User: What surface does this nanobody cover on its target, a DUF3489 domain-containing protein from Alphaproteobacteria?

Target: MAKAAKTTNPETLAKEDAPTPKGPRVTKQQIMIDMLSRPEGATIEELAEATQWLGHTVRGAMSGALKKKLGLTITSEKEDPRGRVYRLT

Starting nanobody: QVQLVESGGGVVQPGRSLRLSCAASGSTSRILVMGWYRQAPGKQRELVASIYWAVGIANYADSVKGRFTISRDNSKNTMYLQMNSLKPEDTAVYYCYAEESTGDNPDYEELYDYWGQGTQVTVSS

Modelled complex:
């Protein structure tokens, strides 16, 4: 198929179908992990903004994907005025 | 669909600066991450800098930390790369990159990649 899609016409290709590199595969889950790993941590609202998830989806991802599936330990502490801040340990 | 257009590349002497821009257009509301990759002749494409679009958190390759600054203007859907103290080893084609993710299920994400055409940066002694 790749050869069939490439023209051998004398009017040479201006563009070619080179192998498309894959992106870094940064998932919403990975964004959460990165934010929670930083010293400043993250609030639910900040995580929701970053992922475009609703707050309850963020809470579900923390309890399910991060804590249960990945076995990560997440702590939290209230840090006014910012609110409750979550961090990986 | 997202379209990415880079600008700002050129030829400069070592120690000088350039500022790259990448304008995103089309259906941009689900962009999760934007970034810059570069590829020098004979080398693999490598990450230079990325930014989590909604929150503005930046990440940098070690080779550019302290010299390059990524930033964004969400009102213009435009990302910038300020490249200071340029070195010959920074010579490459620089590609704008965007990733979007769809769905509300944390157990399943569909990722879509978009790439610009690239802009040449040449640092010549």
């Amino acid at each position: 198929m790749a050869k069939a899609a490439k023209t051998t016409n004398p009017e040479t290709l201006a563009k070619e179908d080179a192998p498309t590199p894959k992106g870094p595969r940064v998932t919403k889950q990975q964004i959460m992990i990165d934010m929670l790993s930083r010293p400043e941590g993250a609030t639910i609202e900040e995580l929701a903004e970053a992922t475009q998830w609703l707050g309850h989806t963020v809470r579900g991802a923390m309890s399910g994907a991060l804590k249960k599936k990945l076995g990560l330990t997440i702590t939290s502490e209230k840090e006014d005025p910012r609110g409750r801040v979550y961090r990986l340990t | 669909q997202v379209q990415l257009v880079e600008s700002g590349g050129g030829v400069v002497q070592p120690g000088r600066s350039l500022r790259l821009s990448c304008a995103a257009s089309g259906s941009t509301s689900r962009i999760l991450v934007m970034g810059w990759y570069r590829q020098a002749p004979g080398k693999q494409r490598e990450l230079v800098a990325s930014i989590y679009w909604a929150v503005g958190i930046a990440n940098y390759a070690d080779s550019v930390k302290g010299r390059f600054t990524i930033s964004r203007d969400n009102s213009k859907n435009t990302m910038y790369l300020q490249m200071n103290s340029l070195k010959p080893e920074d010579t490459a084609v620089y590609y704008c990159y965007a990733e979007e993710s769809t769905g509300d299920n944390p157990d399943y994400e569909e990722l879509y990649d978009y790439w610009g055409q690239g802009t040449q940066v040449t640092v010549s002694s």

Model: It covers an extended stretch of the target from P21 to T27, a helical face bearing K28, I31, D34 and M35, and the neighboring patch around Q52 and W53. Numbering runs sequentially along each chain, not by an antibody scheme. Every complex here is modeled, and every binding outcome is a prediction drawn from those models rather than a measurement.

User: The first trial is L to Y at position 111. What happens?

Model: L111, in CDR3, rests against target R25. The substitution is predicted to improve binding, making this the incumbent, the best design so far and the basis for the next trial. Y111 keeps that contact, reaches target T27 and hydrogen bonds to the target's K28 backbone as the pose shifts. Tyrosine probably suits this spot by offering both a packing surface and a polar tip.

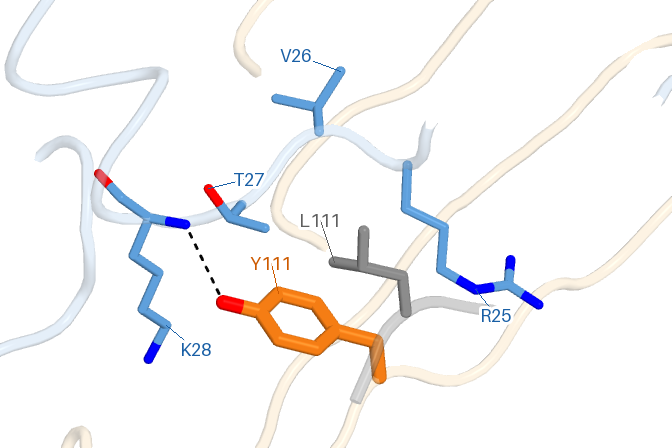
L to Y at position 111 near target R25, T27 and K28, with the old side chain gray, the new one orange and target residues blue. Each close-up shows one of several predicted models, with close polar atoms joined by dashes; only those that persist from model to model count as bonds in the text.

User: And I to W at position 57?

Model: In the incumbent, this CDR2 isoleucine touches target R38. Predicted binding is about the same, so isoleucine stays. Tryptophan spreads across target M35, R38 and E40, but the extra coverage apparently brings no net benefit.

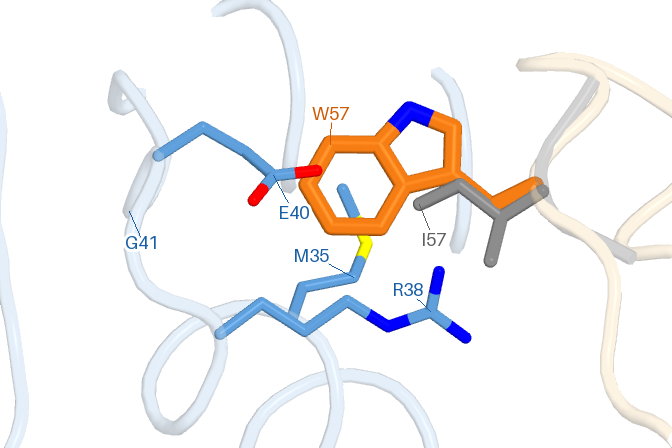
I to W at position 57, near target M35, R38 and E40.

User: What about R to G at position 30 with L to F at position 32?

Model: Both lie in CDR1, where R30 grazes target Q52 and L32 sits against target K28, I31 and T51. Predicted binding is stronger, and both substitutions carry forward. In a shifted pose, G30 remains peripheral while F32 lies on target K28 and I31. The ring may fit well against isoleucine and the hydrocarbon stem of lysine, though this trial cannot divide the credit.

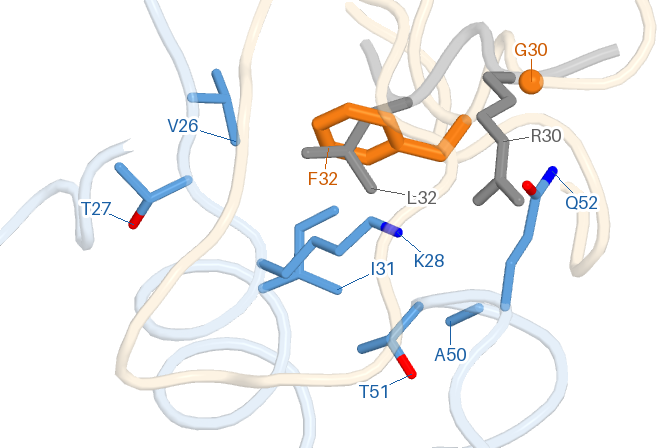
R to G at position 30 and L to F at position 32, near target K28, I31 and Q52.

User: How about F to Q at position 32 with A to Q at position 58?

Model: F32 covers target K28 and I31, and the backbone of A58 in CDR2 hydrogen bonds to target R38. The variant is far less likely to bind, by the model. No reliable pose emerges, so its contacts are unknown. Losing nonpolar packing at position 32 is a plausible cause, but either substitution could be responsible.

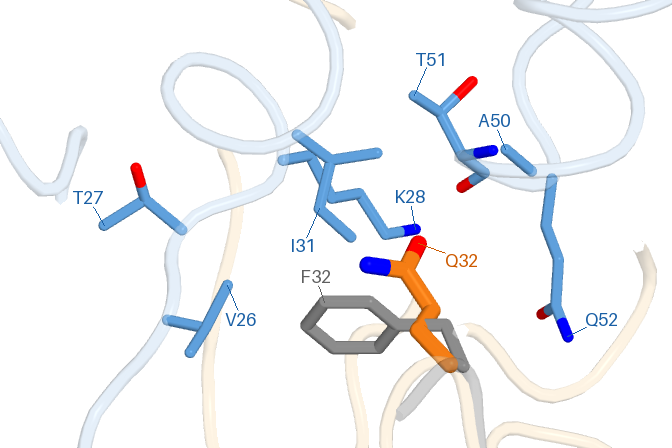
F to Q at position 32, overlaid on the incumbent's pose near target K28 and I31.

User: What does E to L at position 110 do?

Model: E110, in CDR3, has no consistent target partner at this stage. The substitution is expected to hurt, so glutamate stays. Leucine finds no steady partner either, and the pose shifts. The contacts do not explain this result.

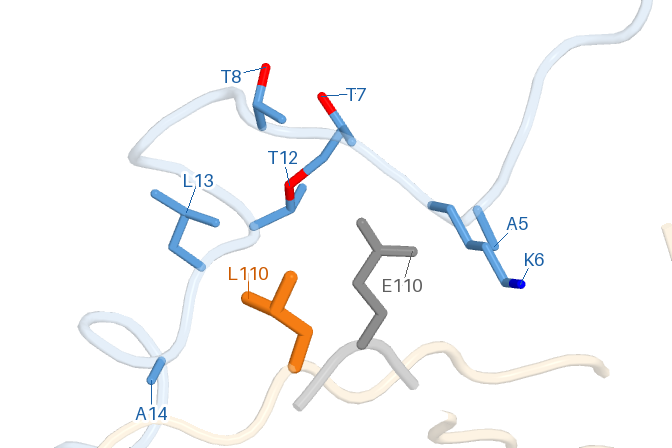
E to L at position 110, near target A5, K6 and T7.

User: And D to E at position 107 with Y to R at position 111?

Model: In CDR3, D107 forms a salt bridge with target K69, while Y111 lies along target R25, T27 and K28. Predicted binding is much weaker. The pose moves, E107 lacks the bridge, and R111 bonds to the target's V26 backbone instead of K28. It also brings positive charge close to target R25, so repulsion may compound the lost contacts.

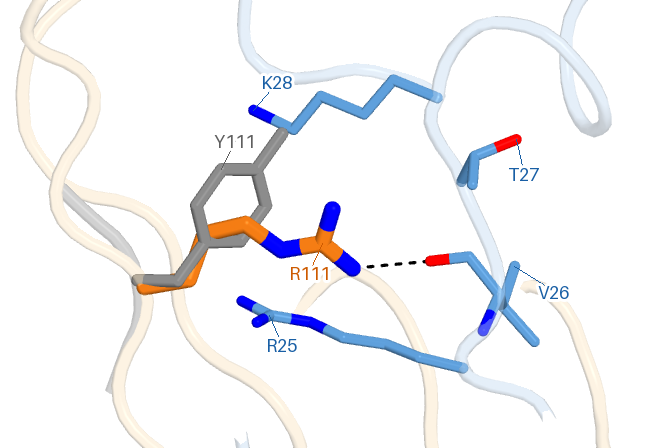
Y to R at position 111 near target R25, V26 and K28, with the old binder overlaid on the new pose.

User: What about E to T at position 110 with Y to L at position 111?

Model: E110 lacks a steady contact, whereas Y111 supplies packing and the bond to the target's K28 backbone. The pair is predicted to impair binding greatly. In the altered pose, T110 has no regular partner and L111 only brushes target R25. Losing the tyrosine probably matters, consistent with the first trial, though threonine may contribute.

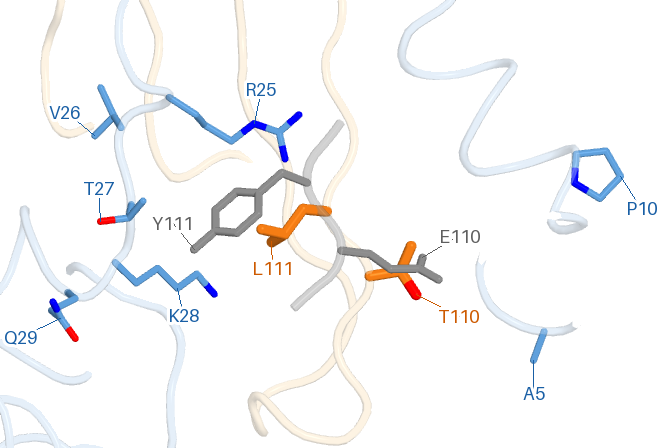
E to T at position 110 and Y to L at position 111, near target R25, T27 and K28.

User: How do E to W at position 99 and Y to K at position 114 fare?

Model: Both are in CDR3. E99 contacts target R25 and V26, bonding to the latter's backbone, and Y114 skims target K3. The substitutions are expected to hurt badly. W99 keeps glutamate's contacts and K114 has no steady ones, but the pose shifts and CDR2 loses contacts with target M35 and E49. The bulky ring might be displacing the binder, although lysine's effect cannot be separated.

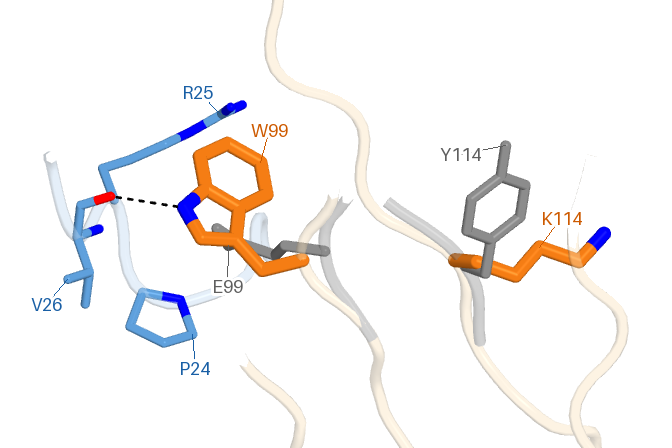
E to W at position 99 and Y to K at position 114, with target P24, R25 and V26 and the old binder overlaid on the new pose.

User: What about F to V at position 32 alone?

Model: F32 rests on target K28 and I31. With valine, predicted binding is far weaker. The pose changes, and V32 meets target Q52 instead. A short, branched side chain probably cannot span the surface that the ring covers.

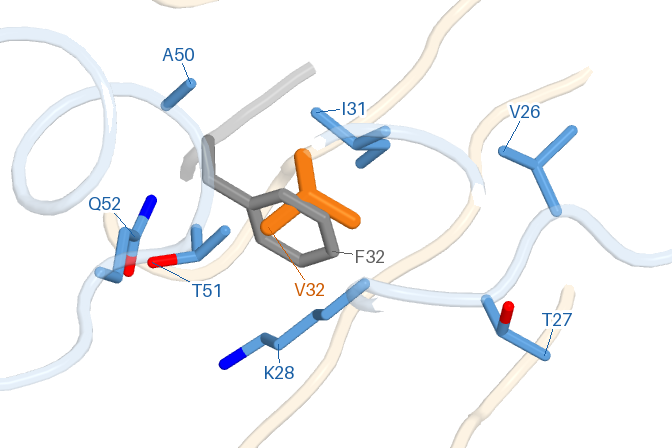
F to V at position 32, near target K28, I31 and Q52.

User: And G to F at position 30 with N to V at position 59?

Model: G30 lightly touches target Q52, and N59 in CDR2 hydrogen bonds to target R38. By the model, this variant is much less likely to bind. F30 makes a backbone bond to target Q52, but V59 only grazes target V26, and the shifted binder loses its E99 packing. Valine's side chain cannot hydrogen bond, which may explain part of the loss.

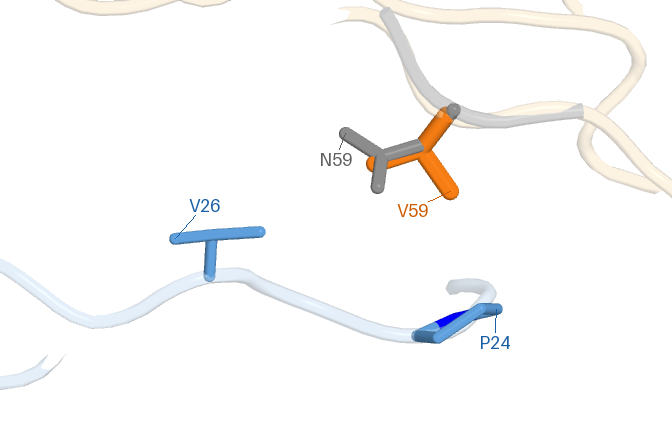
N to V at position 59 near target P24 and V26, with the old binder overlaid on the new pose.

User: What follows from A to G at position 54 with E to M at position 99?

Model: A54, in CDR2, leans on target E49, while E99 lies against target R25 and V26 and bonds to the backbone there. The pair is expected to help and joins the incumbent. G54 keeps only a faint contact, and M99 gives up the hydrogen bond but lines target P24, R25 and V26. A flexible, nonpolar chain may follow this stretch better than glutamate or a rigid tryptophan, though neither substitution is tested alone.

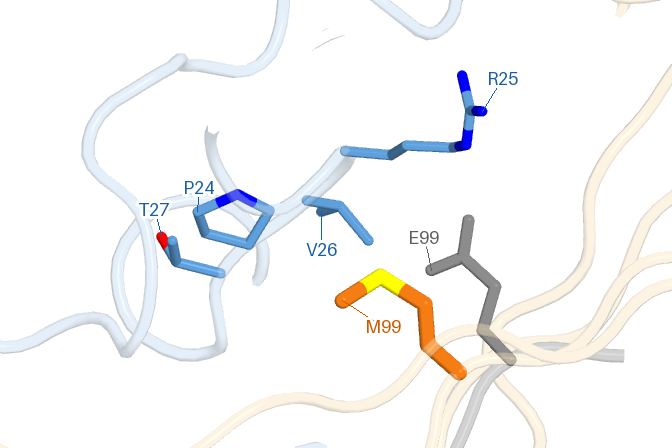
E to M at position 99, near target P24, R25 and V26.

User: How about A to D at position 58?

Model: A58 now just brushes target R38. Aspartate is predicted to impair binding severely. It finds no stable partner despite that arginine's opposite charge, the pose moves, and binder N59 loses its bond to target R38. The substitution may disturb how CDR2 sits.

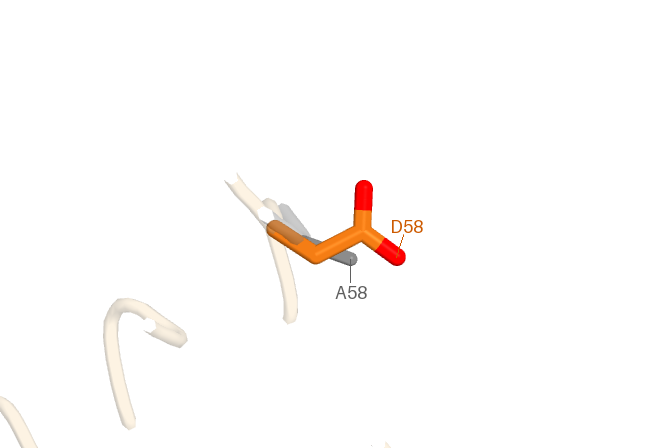
A to D at position 58, with no target residue close enough to draw.

User: And F to L at position 32 with D to E at position 107?

Model: F32 covers target K28 and I31, while D107 now has only marginal contact with target K69. Predicted binding is much weaker. In a shifted pose, L32 touches target K28, T51 and Q52 but misses I31, and E107 has no steady partner. The lost packing may matter, but this pair cannot establish that.

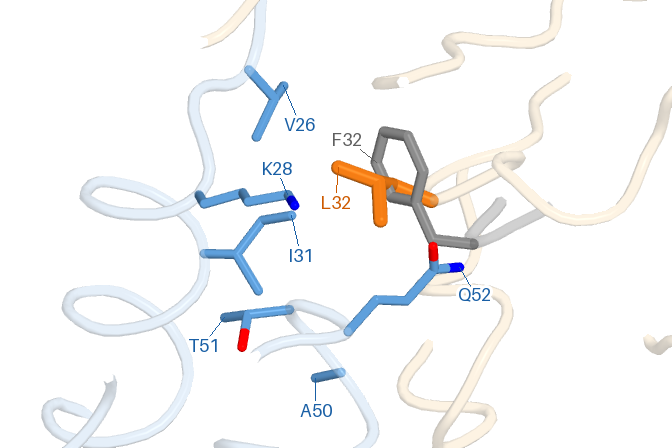
F to L at position 32, near target K28, I31, T51 and Q52.

User: What does Y to Q at position 97 do?

Model: Y97, at the start of CDR3, lies against target R25. The variant is more likely to bind, by the model, and becomes the incumbent. Q97 hardly reaches that arginine, but framework Y37 now packs against it, and binder V55 gains target E46. Removing the ring may give neighboring residues room to settle.

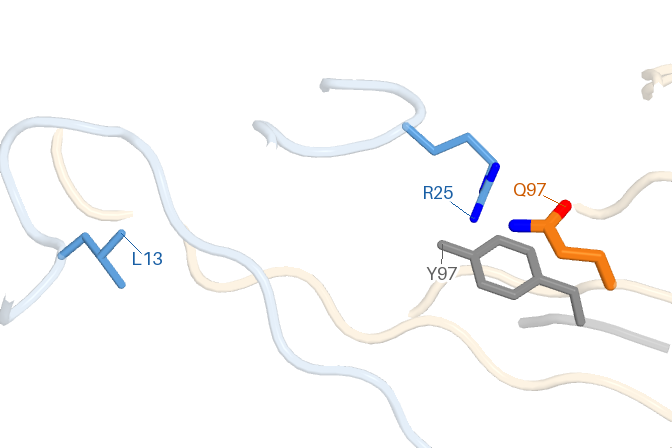
Y to Q at position 97, near target L13 and R25.

User: What about Q to Y at position 97 with Y to F at position 111?

Model: Q97 skims target R25. Y111 contacts target P24, T27 and K28 and bonds to the backbone at target T7 and K28. This combination is expected to hurt greatly. The pose shifts, and both new rings make only glancing contacts. Phenylalanine lacks tyrosine's hydroxyl, suggesting that this group helps anchor position 111, but the trial also undoes the favorable substitution at 97.

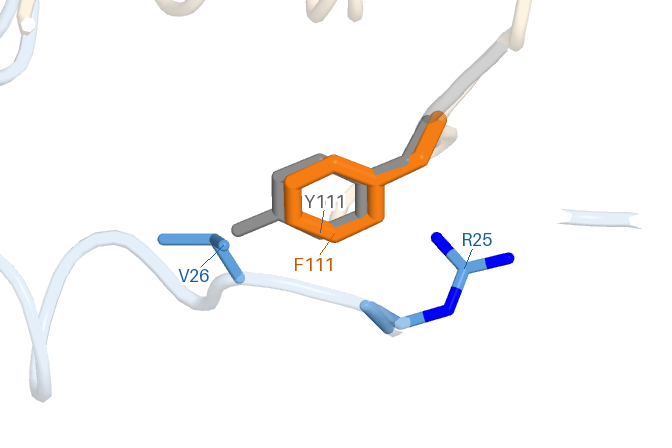
Y to F at position 111 near target R25 and V26, with the old binder overlaid on the new pose.

User: And G to E at position 30?

Model: G30 makes slight contact with target Q52. Predicted binding is far weaker with glutamate. E30 is equally peripheral, yet binder S101 and E109 lose their hydrogen bond and salt bridge to target K28. Glycine may permit a useful loop shape, but the local contacts do not explain the loss.

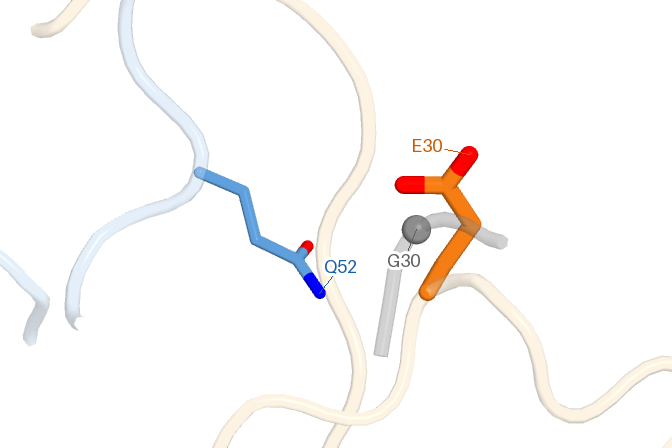
G to E at position 30, near target Q52.

User: How about G to F at position 103 with Y to L at position 108?

Model: Within CDR3, G103 grazes target K28 and W53, and Y108 has no regular partner. The pair is predicted to impair binding sharply. Neither new side chain adds a contact, and the binder shifts, with its framework meeting target P19 and P21. Either substitution might reshape the loop.

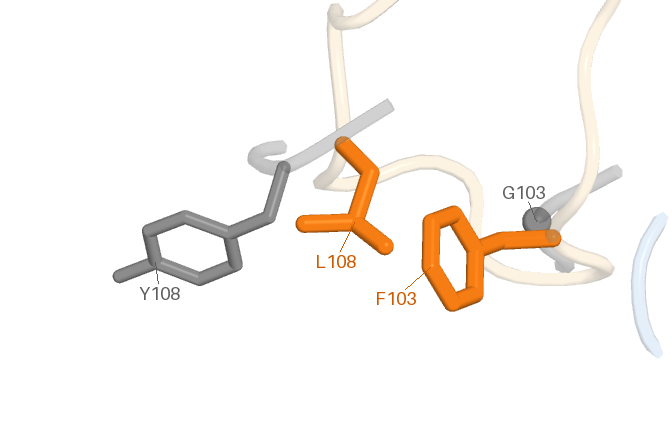
G to F at position 103 and Y to L at position 108, with no target residue near enough to draw.

User: What happens with F to L at position 32 by itself?

Model: F32 sits on target K28 and I31. Leucine makes the design far less likely to bind, by the model. It again meets target K28, T51 and Q52 while missing I31, and CDR2 loses packing as the pose shifts. Together with the valine result, this suggests that the site needs the ring's size and shape as well as nonpolar character.

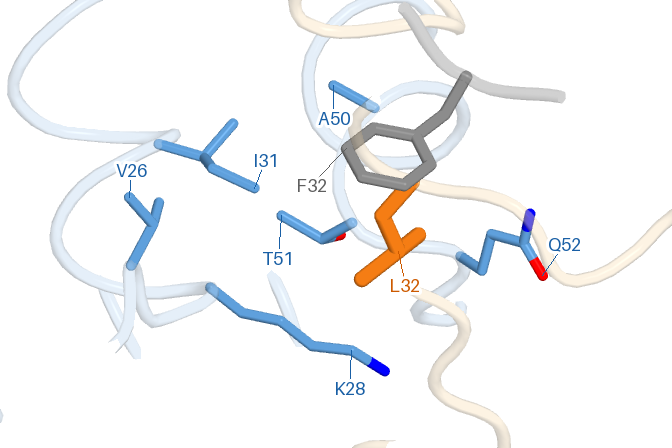
F to L at position 32, beside target K28, I31, T51 and Q52.

User: And I to E at position 57?

Model: I57 now rests on target M35. The substitution is expected to hurt substantially. E57 forms a salt bridge with target R38, but it and binder Y52 lose contact with target M35, and binder A58 loses its backbone bond to the arginine. Since tryptophan is tolerated here, nonpolar packing seems more valuable than the charge pair.

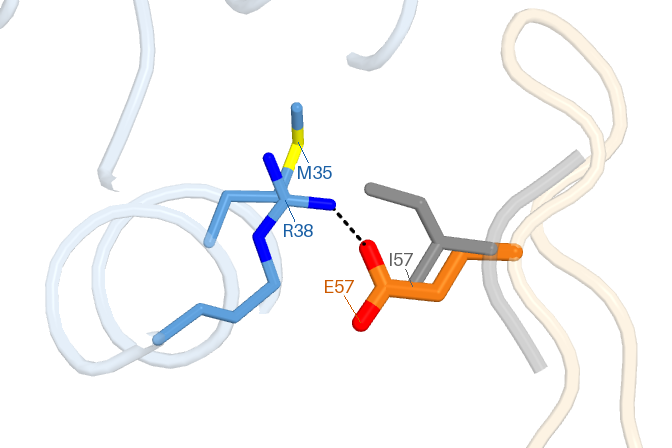
I to E at position 57, near target M35 and R38.

User: Which design is best overall?

Model: It is the incumbent from trial 14: QVQLVESGGGVVQPGRSLRLSCAASGSTSGIFVMGWYRQAPGKQRELVASIYWGVGIANYADSVKGRFTISRDNSKNTMYLQMNSLKPEDTAVYYCQAMESTGDNPDYEEYYDYWGQGTQVTVSS

It carries G30, F32, G54, Q97, M99 and Y111. Its predicted binding is far stronger than the starting design's, and its interface is modeled with confidence.

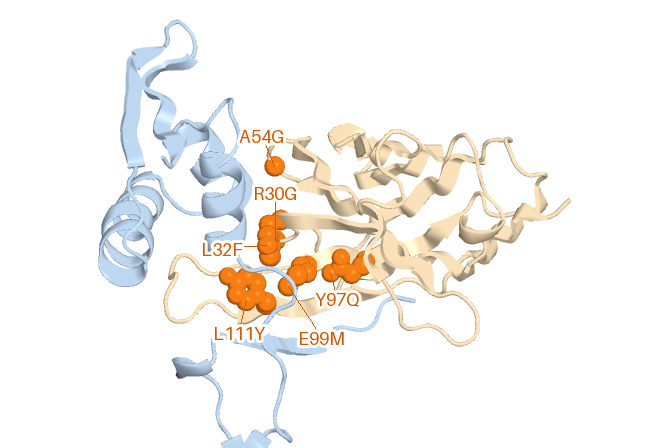
The final complex, with the target pale blue, the binder pale orange and side chains that differ from the start as orange spheres.

User: What does this target want from a binder?

Model: The predictions favor phenylalanine at binder position 32, over target K28 and I31, and tyrosine at 111, bonding to the target's K28 backbone. In CDR2, they favor Y52, V55 and a nonpolar residue at 57 around target M35, with N59 and the A58 backbone bonding to target R38. Near target R25, glutamine is preferred to tyrosine at 97, while methionine at 99 and glycine at 54 are supported only as a pair.

In the final model, the binder's acidic E109, E110 and D113 pair with target K28, K6 and R25 respectively, and binder D104 and P106 cover target W53 and T57, although most of these positions are untested.

The predictions argue against smaller side chains at 32, acidic ones at 30, 57 or 58, and leucine at 110. They also favor keeping glycine at 30 and judging any new contact by what the rest of the interface gives up for it.